Q: The target is thioredoxin from Dietzia: MGLFSRRSGASDSRGAQSALPAVTTDDFDQSVIEASHSCPVLVDFWAPWCRPCKAMDPVLAELAARYGDQLRILAVDIQTEPELASRLQILSIPLLTLYRDGTQVASLHGAQPKRAIADLIDSSIANS

The starting nanobody, numbered sequentially, is: EVQLVESGGGLVQAGGSLRLSCVASGITIGGNVLAWYRQPPGNERDWVATIYGGETYYADSVKGRFTVSRDNAKNTLYLQMNSLEPEDTATYYCWDMSNNIWGQGTLVTVSS

Backbone model:
Amino acid sequence: MGLFSRRSGASDSRGAQSALPAVTTDDFDQSVIEASHSCPVLVDFWAPWCRPCKAMDPVLAELAARYGDQLRILAVDIQTEPELASRLQILSIPLLTLYRDGTQVASLHGAQPKRAIADLIDSSIANS
Amino acid sequence: EVQLVESGGGLVQAGGSLRLSCVASGITIGGNVLAWYRQPPGNERDWVATIYGGETYYADSVKGRFTVSRDNAKNTLYLQMNSLEPEDTATYYCWDMSNNIWGQGTLVTVSS
Repeated sequence: MGLFSRRSGASDSRGAQSALPAVTTDDFDQSVIEASHSCPVLVDFWAPWCRPCKAMDPVLAELAARYGDQLRILAVDIQTEPELASRLQILSIPLLTLYRDGTQVASLHGAQPKRAIADLIDSSIANS
Repeated sequence: EVQLVESGGGLVQAGGSLRLSCVASGITIGGNVLAWYRQPPGNERDWVATIYGGETYYADSVKGRFTVSRDNAKNTLYLQMNSLEPEDTATYYCWDMSNNIWGQGTLVTVSS
């Protein structure tokens, strides 16, 4: 019998609707805005009722693994974070928003194929 | 002028029922993502229920007791609350996410 070494991200898992680390209203500024000064942060705005959002989950998980430390991909459940969604004026989902140096630098609206998301990521981290 | 106005709150004994209404003016709510939230005294807003595209979703704490519905002809969102508990005491808000508009809230107090 081995130890179960699963340290709790229980507050982050949100019933396993997304494999990505979760961000809340309270930690958005630190986890996204401030963190984006160190590396780009891609934020997946989603909700449990959003079928196209769920369809993107395996694509985003694959991209997180591919880019490793070059990029952080995080998720915001707008259903549980309505104040953040309202503050950011999230009017429709799926929405992928890329942050760098404390500001939003790009976004993709609606369901997107892996290639489009990868192109967004590549152009945002392609510094000479 | 665009607004959402909640009504139907009040004082009710535990085990009782209330129906909340959220009437929209200046917009049509059909097809939108609509939700009920509640803010217990001294706490942040908690999600209660969502309706979108004929589908409904509920927080675990209210499943089986609360029902969200919409009447497009009356431009009104409803929350039927049954088997109320003291923990349901809160100000209840409706939210139209598609337009990013909140109502002003209606207070529900459930006495033990």

A: All structures and changes in binding here are predicted, not measured.

Q: Does the Y52L/Y57R/S98Y mutant gain or lose affinity?

A: It is predicted to lose a great deal. In the baseline, CDR2's Tyr52 and Tyr57 lie against target Trp49, while CDR3's Ser98 grazes target Leu91. Removing both rings may be costly, but the mutant has no reliable pose to inspect.

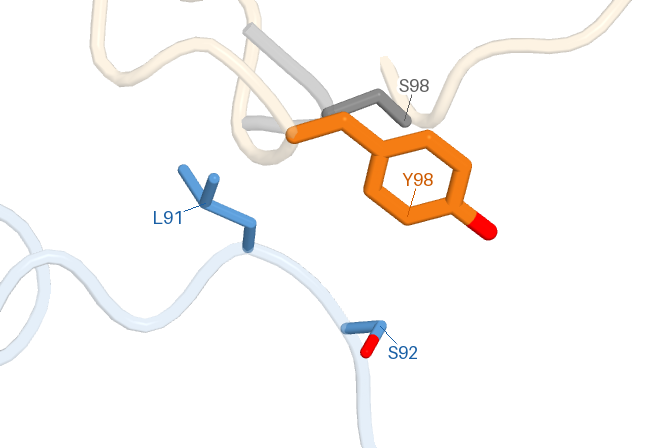
S98Y near target Leu91 and Ser92, with the old side chain gray, the new one orange and target residues blue. Here and below, any dashes link polar atoms that lie close in one sampled model; the text counts only contacts that most of the models share.

Q: Would E55D, Y57I and N100L tighten or loosen the grip?

A: Loosen it greatly, by prediction. CDR2's Glu55 has no steady contact, but the other substitutions remove a ring beside target Trp49 and CDR3's hydrogen bonds to target Ser86. With no dependable pose, the cause stays open.

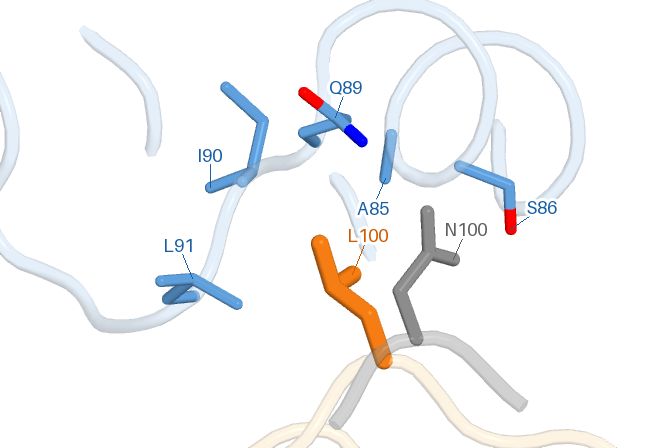
N100L near target Ser86, Gln89 and Leu91.

Q: Would T50S/Y52R/S98N be preferred over the baseline?

A: No, the baseline is expected to bind far better. No convincing pose emerges. CDR2's Thr50 and Tyr52 both touch target Trp49, which a smaller serine and a charged arginine may cover poorly.

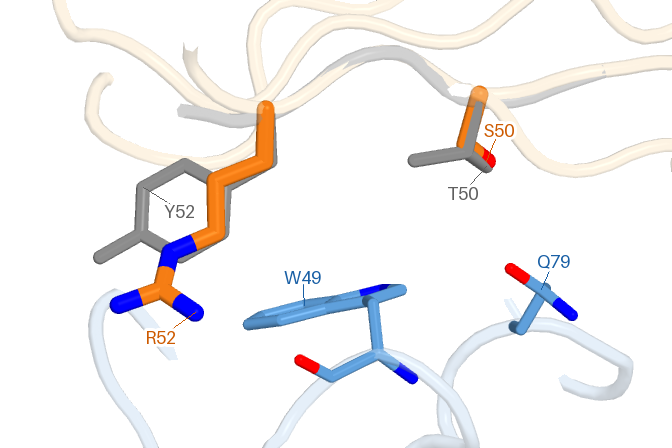
Y52R and T50S near target Trp49 and Gln79.

Q: Is Y57W/N99M/N100Q deleterious to binding?

A: Yes, as modelled. Binder Trp57 still meets target Trp49, and Gln100 keeps the hydrogen bonds to target Ser86, adding one to Ile90's backbone. Framework Arg45 gains a salt bridge to target Glu83. However, binder position 99 loses its light touch on target Leu91, and Trp95 leaves target Ala85. The added polar contacts apparently do not compensate.

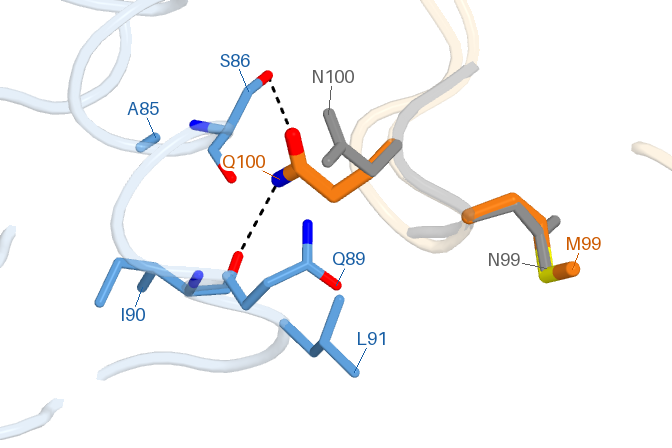
N100Q and N99M near target Ser86, Ile90 and Leu91.

Q: Does M97F/S98W/N100L, all in CDR3, gain or lose affinity?

A: It gains predicted affinity and becomes the baseline. Binder Phe97 keeps methionine's contacts with target Trp49 and Ile78, trading Ser92 for Gln79. Binder Leu100 gives up hydrogen bonding to nestle against target Ser86, Gln89 and Leu91, which Trp98 only brushes. The pose shifts: framework Trp47 gains a hydrogen bond to target Gln79, and Trp95 leaves target Ala85. Better nonpolar packing may explain the gain, though N100L also appeared in an earlier losing mutant.

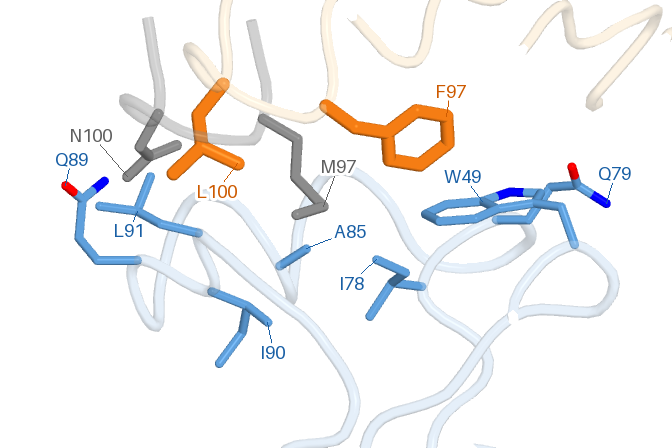
M97F and N100L near target Trp49, Ile78, Gln79 and Leu91.

Q: Would G31N, E55D and Y57I tighten or loosen the grip?

A: They are predicted to tighten it, and all carry forward. CDR1's Asn31 makes no lasting contact. Binder Asp55 comes just within reach of the oppositely charged target Arg51, and Ile57 swaps tyrosine's packing on target Trp49 for glancing contacts with Pro48, Trp49 and Gln79. Such faint contacts explain little. Both CDR2 substitutions featured in an earlier loss, so context appears to matter.

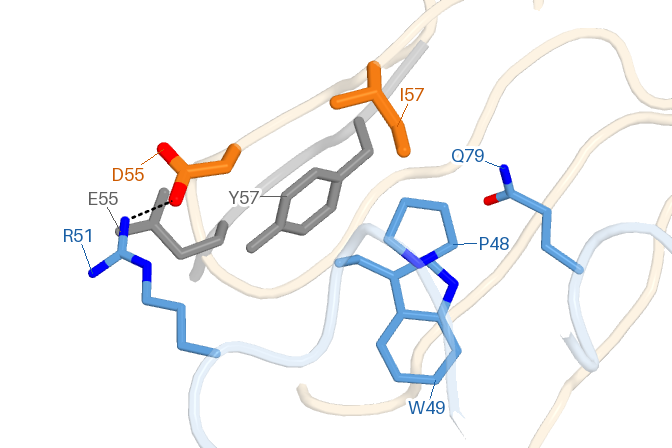
Y57I and E55D near target Pro48, Trp49, Arg51 and Gln79.

Q: Would V33Y/T50W/W95V be preferred over the baseline?

A: No, its predicted binding is far worse, with no trustworthy pose. CDR1's Val33 and CDR2's Thr50 flank target Trp49, and Thr50 now also hydrogen-bonds to target Gln79. Large rings may crowd this spot, while shrinking CDR3's Trp95 could uncover target Pro82.

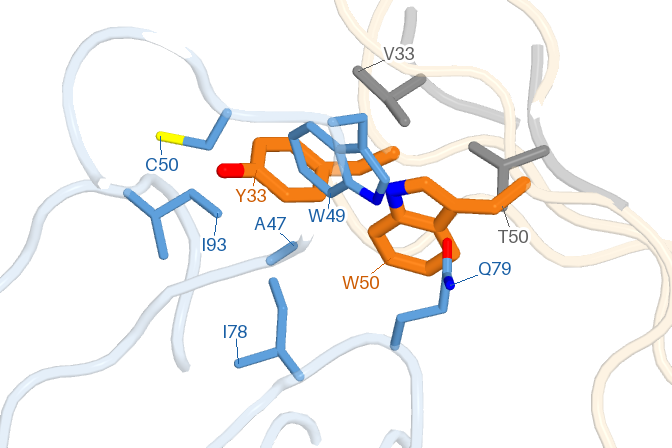
T50W and V33Y near target Trp49, Ile78 and Gln79.

Q: Is T50S/D55N/W95Y deleterious?

A: Yes, severely in the prediction, and the pose is uncertain. The substitutions look conservative, but the binder loses a methyl beside target Trp49, a charge near Arg51 and ring area over Pro82. Any could matter.

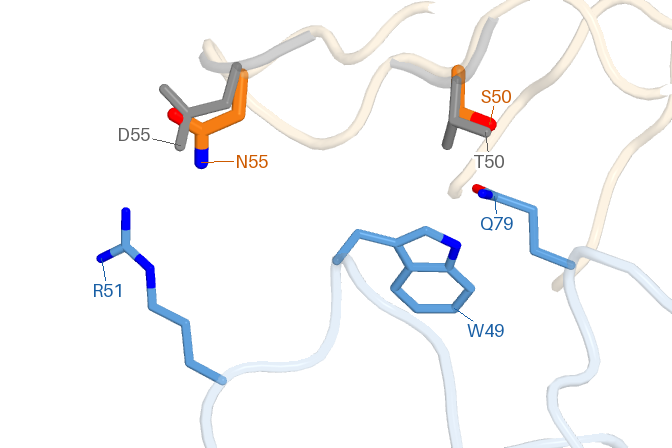
T50S and D55N near target Trp49, Arg51 and Gln79.

Q: Does V33P/Y52F/G53E gain or lose affinity?

A: It gains, by prediction, and becomes the baseline. Binder Pro33 and Phe52 rest on target Trp49 as their predecessors did, while CDR2's Glu53 finds no steady partner. The pose shifts. Proline and phenylalanine both suit an indole ring, but the contacts do not single out a cause.

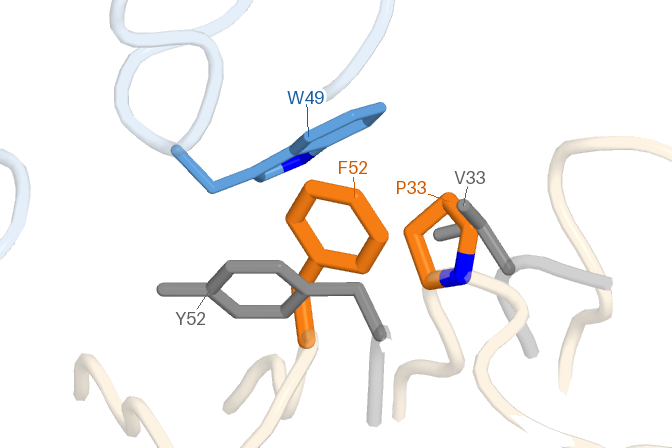
V33P and Y52F near target Trp49.

Q: Would I57N, Y58V and L100M tighten or loosen the grip?

A: Loosen it, in the model. Binder Asn57 loses isoleucine's light contacts, and CDR2 position 58 has no steady contact before or after. Binder Met100 keeps target Ser86, Gln89 and Leu91 but misses Ile90, which Leu100 now reaches. The reduced packing may account for the decline.

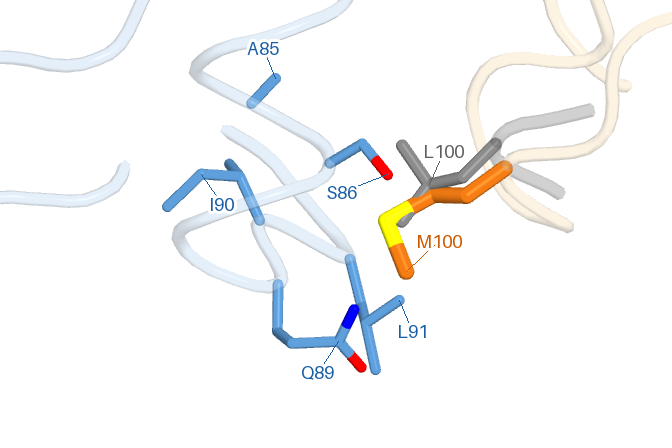
L100M near target Ser86, Gln89, Ile90 and Leu91.

Q: Would F52V/I57E/L100Y be preferred over the baseline?

A: No, the baseline is predicted to bind far better. Binder Val52 still touches target Trp49, and Glu57 puts a charge against nonpolar target Pro48. Binder Tyr100 trades target Gln89 for Ala85 and hydrogen-bonds to Ile90's backbone. These contacts do not readily explain so large a drop.

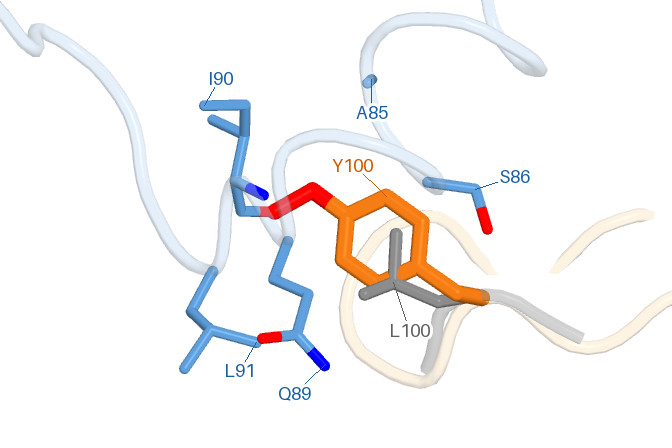
L100Y near target Ala85, Ser86, Ile90 and Leu91.

Q: Is T50A/F97W/L100V deleterious?

A: Yes, the predicted loss is large, and no pose is credible. Binder Ala50 lacks the hydroxyl to bond with target Gln79, Trp97 may be too bulky between target Trp49 and Ile78, and Val100 may fall short of target Leu91.

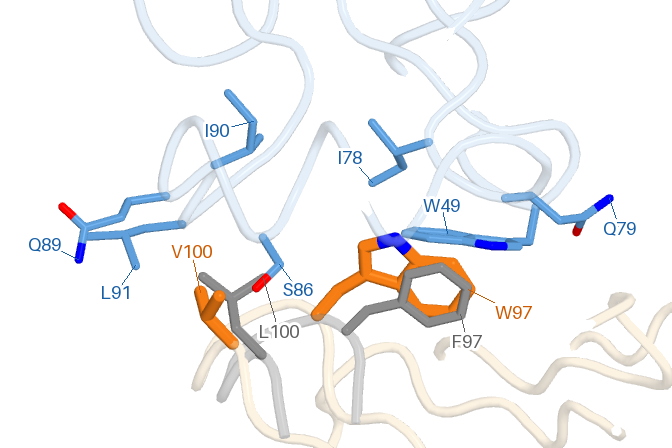
F97W and L100V near target Trp49, Ile78 and Leu91.

Q: Does F52P/T56A/Y58R gain or lose affinity?

A: Neither; predicted affinity is about the same, so the baseline stays. The pose shifts, and binder Pro52 takes over the contact with target Trp49, suggesting an aromatic ring is not essential there. CDR2 positions 56 and 58 remain without steady contacts.

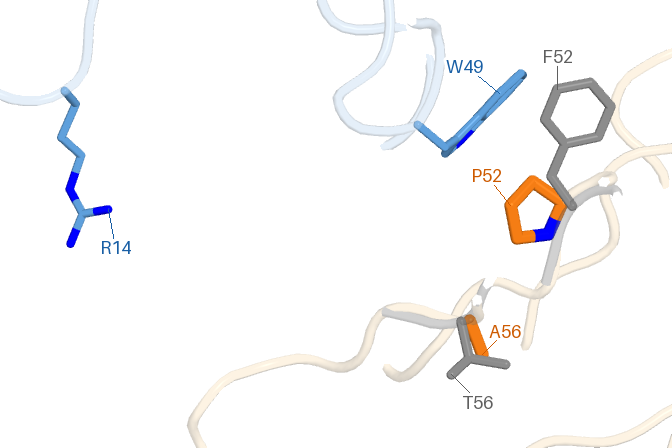
F52P and T56A with target Arg14 and Trp49.

Q: Would T56Q, Y58E and A59L tighten or loosen the grip?

A: Neither, the prediction suggests. These CDR2 positions hold no steady contact before or after. Framework Glu44 no longer sits near the like-charged target Asp26, without evident benefit, and the baseline stands.

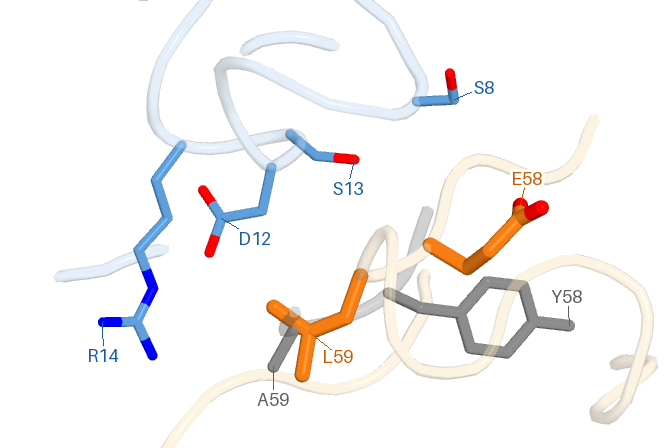
Y58E and A59L with target Ser8, Asp12, Ser13 and Arg14.

Q: Would I57K/F97L/L100M be preferred over the baseline?

A: No, its computed binding is far worse, and it cannot be placed reliably. The binder loses its ring against target Trp49, Ile78 and Gln79, gains a charge near Pro48, and exchanges the leucine beside Leu91 for a more flexible chain. Their effects cannot be separated.

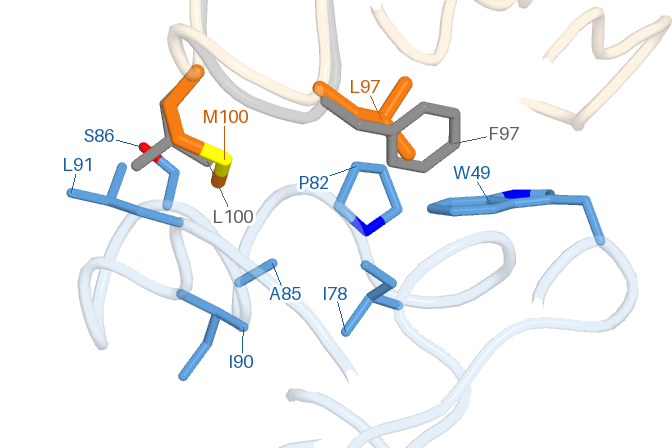
L100M and F97L near target Trp49, Ile78, Ile90 and Leu91.

Q: Is P33S/T56S/I57L deleterious?

A: Yes, by prediction. Binder Ser33 still contacts target Trp49, though with less nonpolar surface than proline, which may cost something. Binder Leu57 settles on target Pro48 but no longer brushes Trp49 or Gln79, and position 56 stays uninvolved.

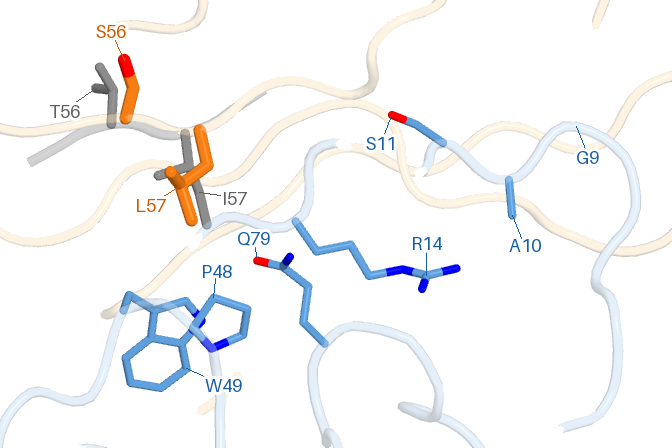
I57L and T56S with target Pro48, Trp49 and Gln79.

Q: Does W95S/F97W/L100P gain or lose affinity?

A: It is expected to lose heavily, with no dependable pose. Three CDR3 contacts change together: Ser95 offers little to cover target Pro82, Trp97 adds bulk beside target Trp49, and Pro100 constrains the backbone opposite target Leu91.

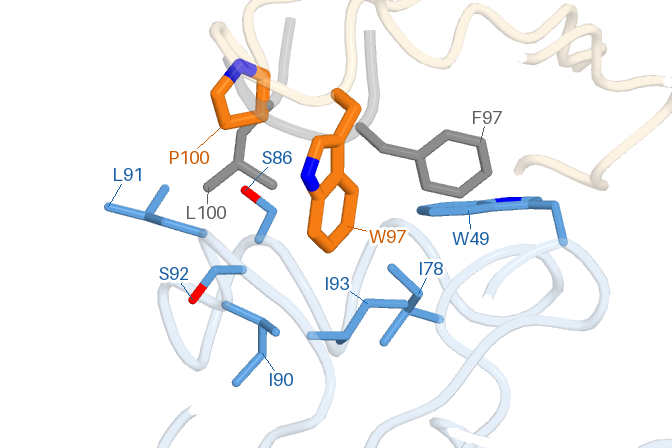
F97W and L100P near target Trp49, Ile78 and Leu91.

Q: Which design comes out best overall?

A: The one combining M97F/S98W/N100L, G31N/E55D/Y57I and V33P/Y52F/G53E. It is predicted to bind far better than the start, with a confidently modelled interface: EVQLVESGGGLVQAGGSLRLSCVASGITIGNNPLAWYRQPPGNERDWVATIFEGDTIYADSVKGRFTVSRDNAKNTLYLQMNSLEPEDTATYYCWDFWNLIWGQGTLVTVSS

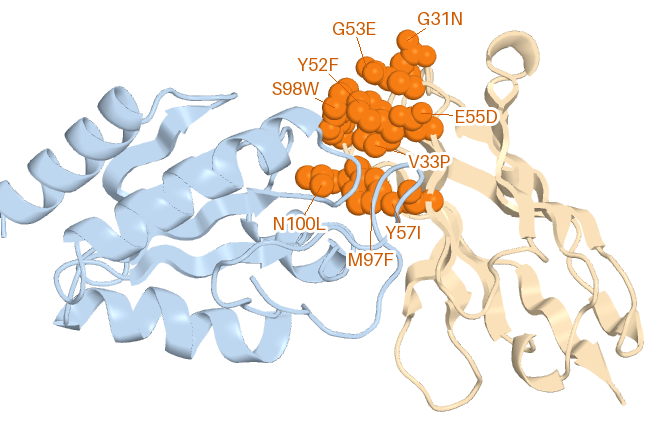
The final complex, with the target pale blue, the binder pale orange and the changed side chains as orange spheres.

Q: What does this target want from a binder?

A: The predictions favor close, largely nonpolar packing in three places. Target Trp49, in a loop, is surrounded by binder Pro33, Thr50, Phe52 and Phe97. Target Pro82, in a helix, lies against the binder's aromatic Tyr37, Trp95 and Trp102. Target Ser86 and the Gln89–Ser92 loop take binder Leu100 and Trp98. The polar anchor is target Gln79, hydrogen-bonded by binder Tyr37, Trp47 and Thr50.

They favor keeping Thr50, Trp95, Phe97 and Leu100, since every mutant replacing one fares worse, although always alongside other substitutions. Position 52 appears to accept phenylalanine or proline, and positions 56, 58 and 59 seem tolerant. They argue against large rings at 33 and 50, against charges at 57, and against counting on extra hydrogen bonds at 100.